# Recognition of a Minwuia glycerophosphodiester phosphodiesterase by a minibinder

The surface that this binder covered on the glycerophosphodiester phosphodiesterase from Minwuia was made of helices and neighbouring loops. An alanine-rich helical face, together with a nearby leucine and phenylalanine, offered nonpolar ground for packing. Aspartate and glutamate side chains supplied negative charge, and exposed backbone groups provided partners for hydrogen bonds.

Target sequence: MNAPGWLTDRPIAHRGLHAPGPDRPENSVAALAAAEAHGYAAEIDVQRTADGEVVVFHDRELRRLCGVDGPVSGRRLQDLQRLRLLGGPETIPSLFEALDLFPDLPLLIELKMGDAGLAPAVAALLDGRDGPFAVQSFDPAIVAWFAENRPDWPRGLIAYRSLRFSMRAKEPRYQPEFIEIARPDFVAWNVKDLPADPTVPEHLPVITWTVRTPSDLRRARAHAANVIFEGFLA

Starting design, a minibinder of 84 residues: MLRVASSAIDRLIDEYARSRSPSSSSFAAFLASFGVSDEPERKYALKLIKYRLYRYERANDPDGEELMEAARELIEALEALLAQ

Backbone model:
């Protein structure tokens, strides 16, 4: 069982190497280009549009980044791409565009949960590519889909244990059976909850999210093989 | 390292479209006037211009043909410069 070397050796920019303000928003082409320019890998979030296309965007809803009501899944790709991120020059990229523009950038791709069609759609876009990537999800069933259908692709389980985090999260809290369901190659563990749960097999690499502070970085260095970071240059 | 704002890329494409035929001896100076001077900045700018071309091609705006052509020319010129 092998996680790719970049996954443990190269810091991973959370939603690209974004910055405050409209010129380099999270999950934008500018944020991805910045991550590449600094020699980082990039983590991105993906979900489907109303017309079945795959876009790079974190929230279920458009309000925070685009200033309009409604879910990503309620609009067609062309309509989504007319929206501006934080009122600036960047727009929502499709996954196809991100893959085409960044063939050599290592991409850690989070599949958002709640859409059974997402994993097959992402897989179709990744098929035949030689570029470095890994897939991950909070949903062990999504990770299991890749175990069954693309077993050679690196796959990760994103996890947290904190009950306080679970009060705000839509994603399921870690349970030991998730490892058996997902059969992951690595685990992405919440930094505030490090070290990872003892039920995570010792041979699985643990990477951690989201490292923002010197205290987070100290925890990560003690208990994880790599960081998914934001807010500084790692 | 990355001093070029994403909004500067739109201005760069607009200015190039207006100039029509910038001389090859002035292309590096043209890029530098937008903060695109060294290799990391040129690689960064190239990605952003390529993304703008995707946007222009998706638009049903008949006025977008000039921007598409400018973006294509900028991409070719930047790739040639980076290949040196």
């Amino acid at each position: 069982m092998n996680a790719p070397g970049w996954l443990t050796d190269r810091p991973i920019a959370h939603r690209g190497l974004h910055a405050p303000g409209p010129d380099r928003p999270e999950n934008s082409v500018a944020a991805l280009a910045a991550a590449e320019a600094h020699g980082y890998a990039a983590e991105i979030d993906v979900q489907r549009t109303a017309d079945g296309e795959v876009v790079v965007f974190h929230d279920r809803e458009l309000r925070r980044l685009c200033g309009v009501d409604g879910p990503v899944s309620g609009r067609r790709l062309q309509d989504l791409q007319r929206l501006r991120l934080l009122g600036g020059p960047e727009t929502i990229p499709s996954l196809f565009e991100a893959l085409d523009l960044f063939p050599d950038l290592p991409l850690l791709i989070e599949l958002k949960m709640g859409d059974a069609g997402l994993a097959p759609a992402v897989a179709a876009l990744l098929d035949g590519r030689d570029g470095p990537f890994a897939v991950q999800s909070f949903d062990p069933a999504i990770v299991a889909w890749f175990a069954e259908n693309r077993p050679d692709w690196p796959r990760g389980l994103i996890a947290y244990r904190s009950l306080r985090f679970s009060m705000r999260a839509k994603e399921p809290r870690y349970q030991p059976e998730f490892i058996e369901i997902a059969r992951p190659d690595f685990v992405a563990w919440n930094v505030k909850d490090l070290p990872a749960d003892p039920t995570v097999p010792e041979h699985l690499p643990v990477i951690t999210w989201t490292v923002r502070t010197p205290s987070d970085l100290r925890r990560a260095r003690a208990h994880a093989a790599n960081v998914i970071f934001e807010g500084f240059l790692a | 390292m990355l001093r070029v704002a994403s909004s500067a890329i739109d201005r760069l494409i607009d200015e190039y479209a207006r100039s029509r035929s910038p001389s090859s001896s002035s292309f590096a100076a043209f890029l530098a006037s937008f903060g695109v001077s060294d290799e990391p900045e040129r690689k960064y700018a190239l990605k952003l211009i390529k993304y703008r071309l995707y946007r222009y091609e998706r638009a049903n705006d008949p006025d977008g043909e000039e921007l598409m052509e400018a973006a294509r020319e900028l991409i070719e010129a930047l790739e040639a410069l980076l290949a040196q």

Every structure and binding outcome described here was computed, and none was measured.

The starting design relied mainly on its third helix. There, binder residues Y44, L48 and Y51 lay over the patch formed by target V29, A30, A33 and A34, while K50, Y51 and Y54 gathered around target L101. Binder K47, R52 and R58 formed salt bridges with target E36, E90 and E97, respectively. Near the binder's N terminus, L2 rested on the alanine-rich helix, and A5, S6 and S7 met target D23.

## Candidate 1: P40->A

The first replacement changed binder P40, a residue of the third helix with no lasting contact with the target, to alanine. The predicted call was that it did nothing to binding.

A40 found no partner on the target either. Alanine generally suits a helix better than proline, but any such benefit did not register, and the starting design remained the best so far.

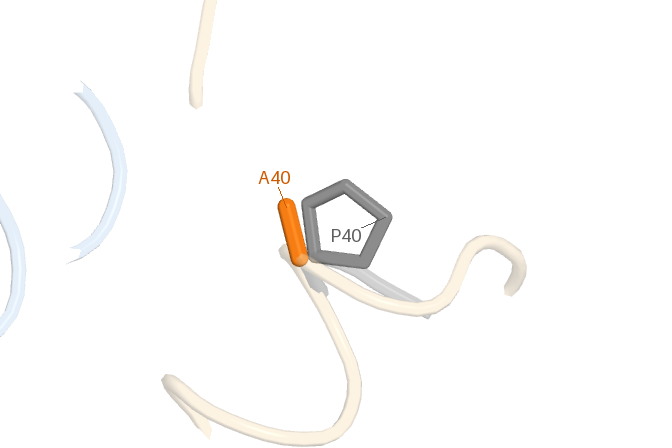
Close-up of P40->A, with the old side chain in gray and the new one in orange; target residues, blue in these views, are too distant to appear here. These views use one predicted model apiece and draw its polar contacts as dashes; the text goes by what most predictions agree on, which may be fewer bonds.

## Candidate 2: M1->K

Binder M1, at the tip of the N-terminal loop, only grazed target A37 and H38 before it was exchanged for lysine. By the model's reckoning, this candidate was as good a binder as the best design so far.

K1 kept just a faint contact with H38. The position seemed too peripheral for its charge to matter, and methionine stayed.

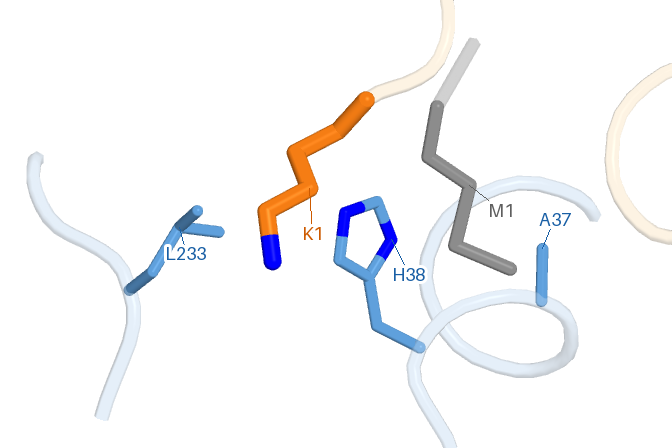
M1->K beside target A37, H38 and L233.

## Candidate 3: L2->G and Y44->R

Binder L2, which lay against target A34, A37 and H38, became glycine. At the same time Y44, which covered target A30, A33 and A34 from the third helix, became arginine. With these replacements made, the binder was expected to bind far worse.

The candidate could not be placed reliably on the target, so its new contacts were unknown. Glycine removed a nonpolar side chain, and arginine brought a charge to alanines that could not compensate for it. Either change, or both, could have undermined packing on this helix. Neither was kept.

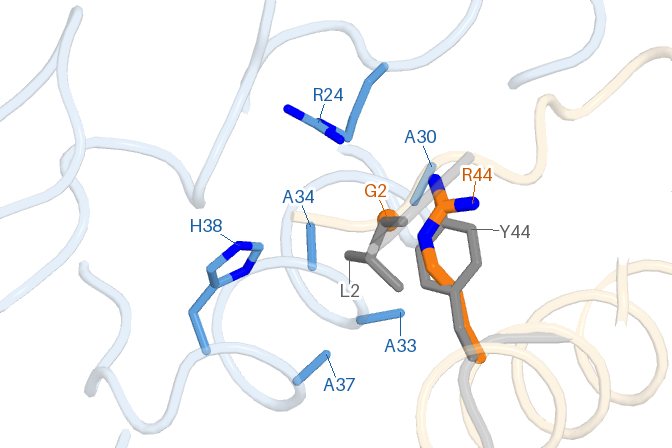
L2->G and Y44->R laid onto the earlier design's pose, with target R24, A30, A33, A34, A37 and H38.

## Candidate 4: S21->R

Arginine was next examined in place of S21, a binder loop residue that did not engage the target. The prediction this time was enhanced binding.

R21 made no persistent contact either, so the contacts did not explain the gain. Added positive charge might have favored the acidic site from a distance, though this was only conjecture. S21->R was carried forward in the new best design so far.

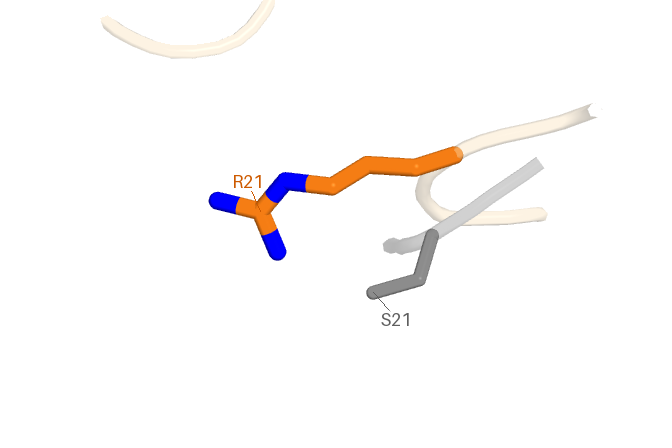
S21->R, with no target residue near enough to be drawn.

## Candidate 5: G64->L

Binder G64, in the fourth helix and without a regular partner on the target, was replaced by leucine. The model rated this candidate level with the best design so far.

The larger side chain established no contact, which suggested that its nonpolar surface had nothing on the target to cover. Glycine was retained.

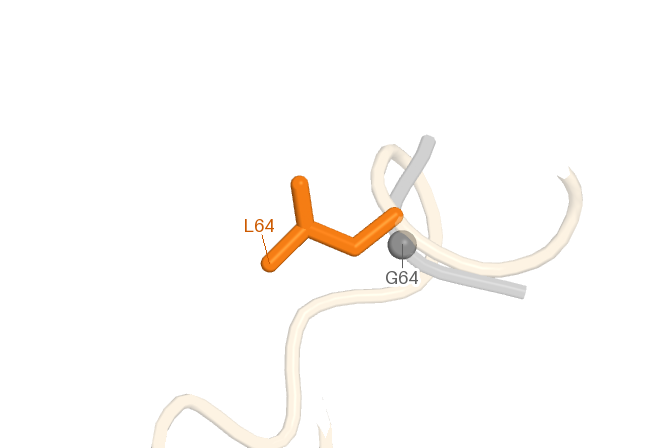
G64->L, with the target out of range of the close-up.

## Candidate 6: R58->K

From the third helix, binder R58 leaned on target Q81, hydrogen-bonded to it and formed a salt bridge with target E97. With lysine in its place, the binder was predicted to bind equally well.

K58 merely brushed E97. However, binder R55 took over both the hydrogen bond to Q81 and the salt bridge with E97. In doing so it gave up a hydrogen bond to the backbone of target P89 and moved away from the like charge of target R84. This compensation by a neighbour probably masked the loss. The replacement was not adopted.

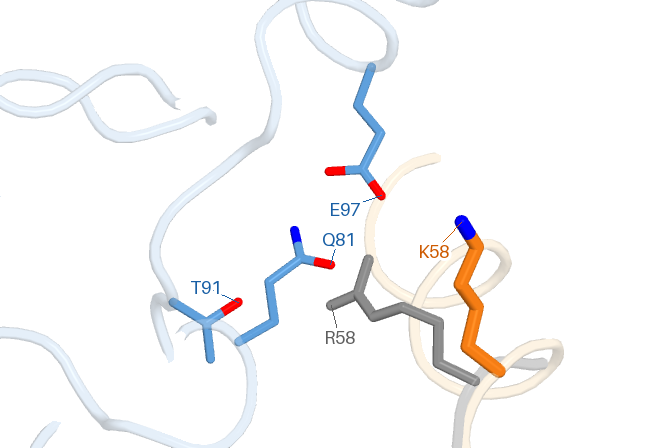
R58->K with target Q81, T91 and E97.

## Candidate 7: Y44->V and Y54->I

Two tyrosines of the binder's third helix gave way to smaller, branched residues. Y44, which spanned target A30, A33 and A34, became valine. Y54, which rested on target E97 and L101 and hydrogen-bonded to target D100, became isoleucine. The predicted call was that the pair enhanced binding.

V44 touched only A33. I54 stayed against E97 and L101 without the bond to D100, and binder Y51 lost its hydrogen bond to the backbone of target T91. The gain thus came with no new contact to account for it. Compact nonpolar side chains may have fitted this surface more easily than aromatic rings, but neither replacement could be credited alone. Both joined R21 in the best design so far.

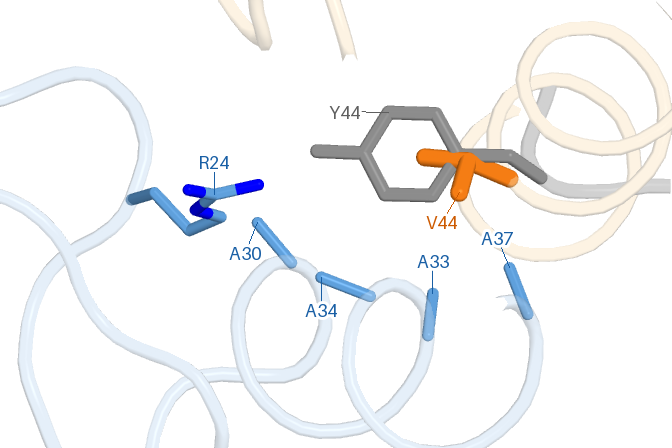
Y44->V with target R24, A30, A33, A34 and A37.

## Candidate 8: S25->G and D38->S

Binder S25, in the second helix, became glycine, and D38, in a loop, became serine. Neither had been in sustained contact with the target. As the model reckoned it, the candidate bound about as well as the best design so far.

The new residues also stayed clear of the interface and were not kept. Removing a negative charge brought no evident gain in this pairing, a caution against explaining S21->R by net charge alone.

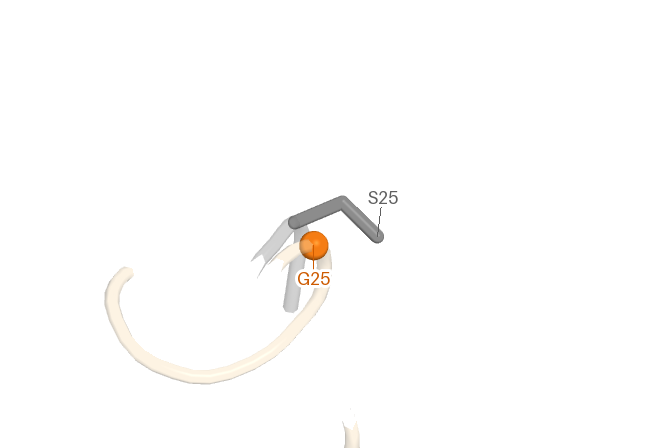
S25->G, with no target residue close enough to show.

## Candidate 9: E66->P

Proline was substituted for binder E66, which sat in the fourth helix with no stable hold on the target. Once this was done, the binder was expected to bind much as before.

P66 likewise made no lasting contact. Proline lacks the backbone NH used in helical hydrogen bonding, but any distortion apparently did not reach the interface. Glutamate remained.

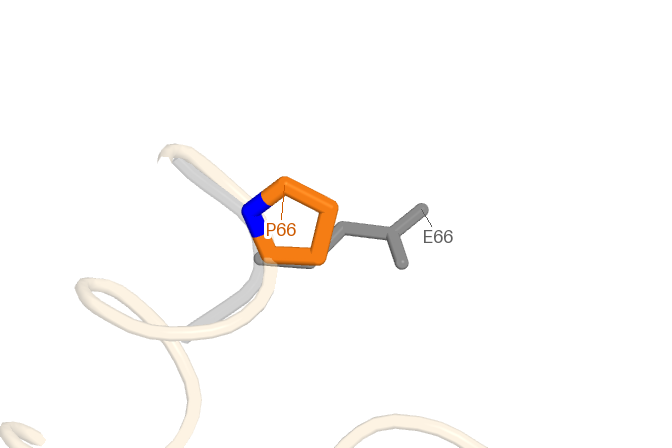
E66->P, with no target residue within drawing distance.

## Candidate 10: R52->Y

Binder R52, whose side chain extended from the third helix into a salt bridge with target E90, was changed to tyrosine. The prediction was for greatly reduced binding.

Y52 still hydrogen-bonded to E90, and binder S6 gained hydrogen bonding to the backbone of target D23. These neutral interactions seemingly could not replace the pairing of opposite charges, even though the same target residue was engaged. Arginine was retained.

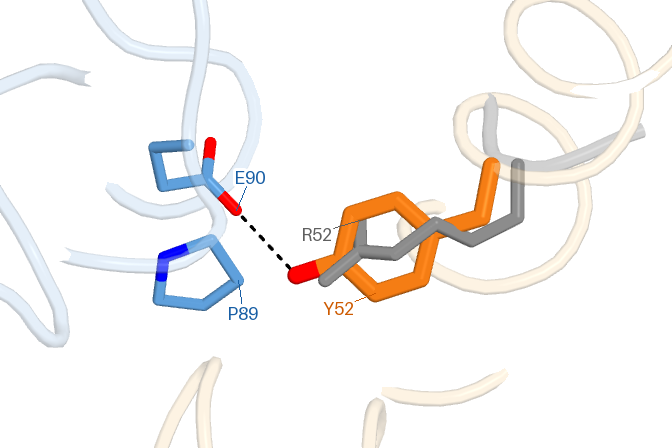
R52->Y beside target P89 and E90.

## Candidate 11: A8->G and A29->E

Binder A8, in the first helix, became glycine, while A29, in the second, became glutamate. Neither alanine had touched the target consistently. By the model's estimate, this candidate matched the best design so far.

G8 and E29 acquired no contacts. Greater flexibility and an extra negative charge appeared tolerable together at these positions, but neither replacement went forward.

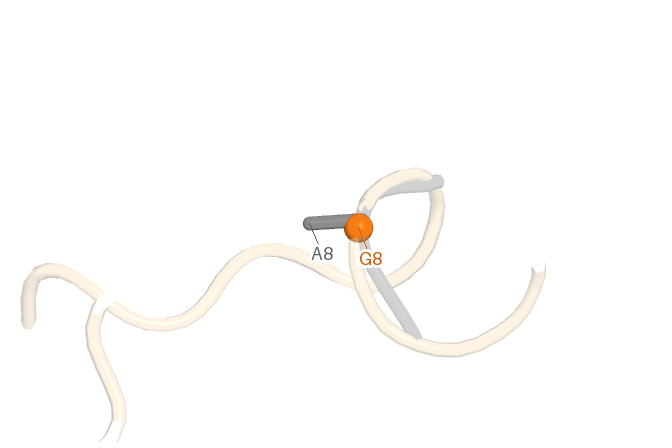
A8->G, with the target too far away to be drawn.

## Candidate 12: A5->T

In the binder's N-terminal loop, A5 sat against target D23. With threonine there instead, the binder was predicted to hold the target equally well.

T5 preserved that contact, and neighbouring S6 gained a hydrogen bond to the backbone of D23. There seemed to be room for a slightly larger side chain, although the added bond brought no clear advantage. Alanine stayed.

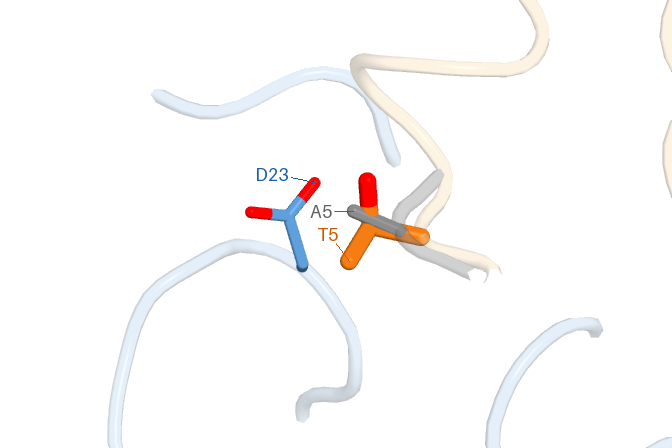
A5->T next to target D23.

## Candidate 13: L48->I

Binder L48, which covered target V29 and A30 from the third helix, was exchanged for its isomer, isoleucine. The computed verdict was no appreciable change in binding.

I48 kept A30 but no longer reached V29. Nearby, binder R52 settled against target P89, while R55 lost its hydrogen bond to that proline's backbone. The position apparently accepted a different shape when the side chain remained nonpolar. Leucine was kept.

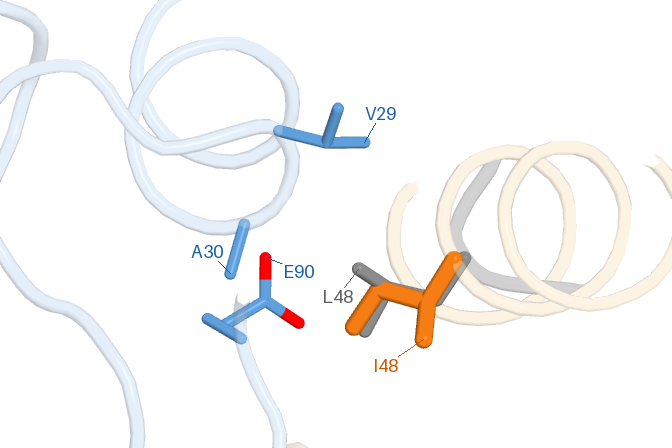
L48->I with target V29, A30 and E90.

## Candidate 14: S7->A and L48->Q

Binder S7, in the first helix, had hydrogen-bonded to target D23 through both backbone and side chain, and it became alanine. L48, lying over target V29 and A30, became glutamine. By the model's reckoning, this was a far weaker binder than the best design so far.

A7 retained only the backbone bond to D23, and Q48 touched only A30. Losing V29 was unlikely to be the whole cause, since isoleucine had lost it without penalty. The missing serine hydroxyl and a polar amide on a nonpolar patch were more plausible causes, but their effects could not be separated. Both replacements were dropped.

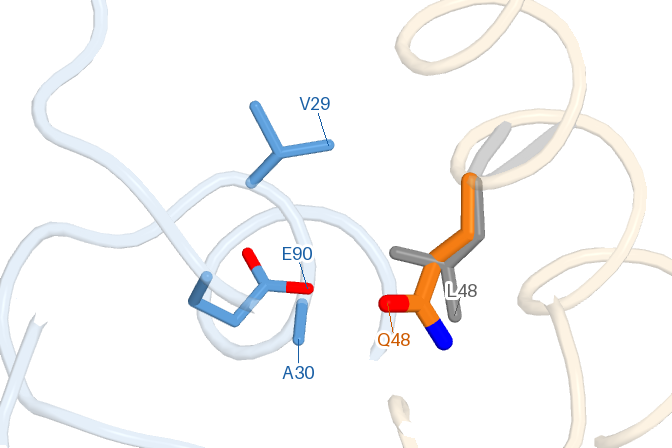
L48->Q with target V29, A30 and E90.

## Candidate 15: K47->Y and I54->S

In the third helix, binder K47 became tyrosine and I54 became serine. The lysine had lain along target A33 and F102, formed a salt bridge with E36 and hydrogen-bonded to the backbone of L101. The isoleucine had rested on target E97 and L101. With both replaced, the binder was expected to bind far worse.

No dependable arrangement of the complex emerged, leaving the new contacts unknown. Tyrosine could not supply lysine's charge, and serine offered little nonpolar surface to L101, so either or both may have been responsible. Neither was carried forward.

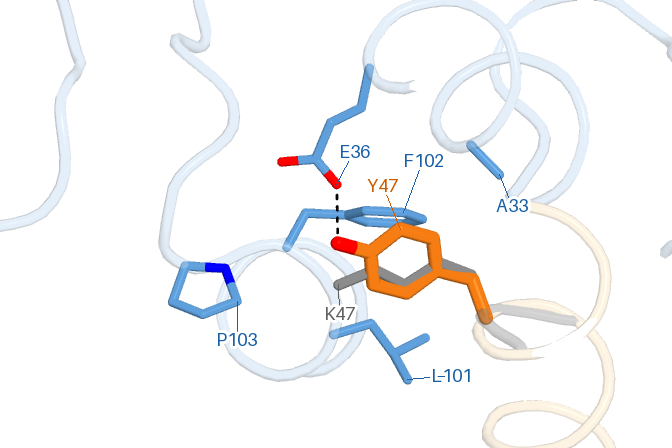
K47->Y with target A33, E36, L101, F102 and P103.

## The final design: S21->R, Y44->V and Y54->I

The best design overall was candidate 7, which carried these three replacements. It was predicted to bind better than the starting design, and its interface was modelled with confidence.

Final sequence: MLRVASSAIDRLIDEYARSRRPSSSSFAAFLASFGVSDEPERKVALKLIKYRLIRYERANDPDGEELMEAARELIEALEALLAQ

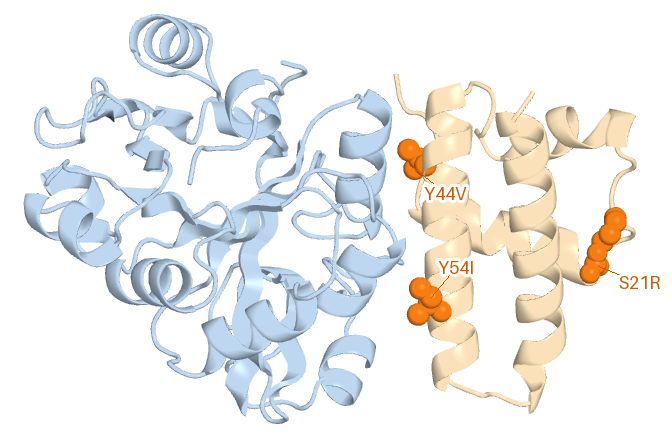
The whole final complex, with the target in pale blue, the binder in pale orange and the side chains that differ from the start as orange spheres.

## What this target wanted from a binder

The predictions favored positive side chains opposite the target's glutamates: binder K47 at E36, R52 at E90 and R58 at E97. The evidence was clearest for R52, where tyrosine alone caused a large predicted loss. Lysine was tolerated at position 58, probably because R55 could step in.

On the nonpolar ground, the predictions favored aliphatic side chains: binder L2 against target A34 and H38, leucine or isoleucine at position 48 over A30, and the pair V44 and I54 against A33 and L101. Binder K50 and Y51 also covered target L101, although neither was varied. Small polar residues, binder S6 and S7, supplied hydrogen bonds to the target loops bearing D23 and E90. Away from the interface, only arginine at position 21 improved predicted binding.

The changes to avoid were tyrosine at position 52 and the combinations L2->G with Y44->R, S7->A with L48->Q, and K47->Y with I54->S. Taken together, the predictions favored keeping the target's acidic groups paired and its nonpolar patches under nonpolar cover.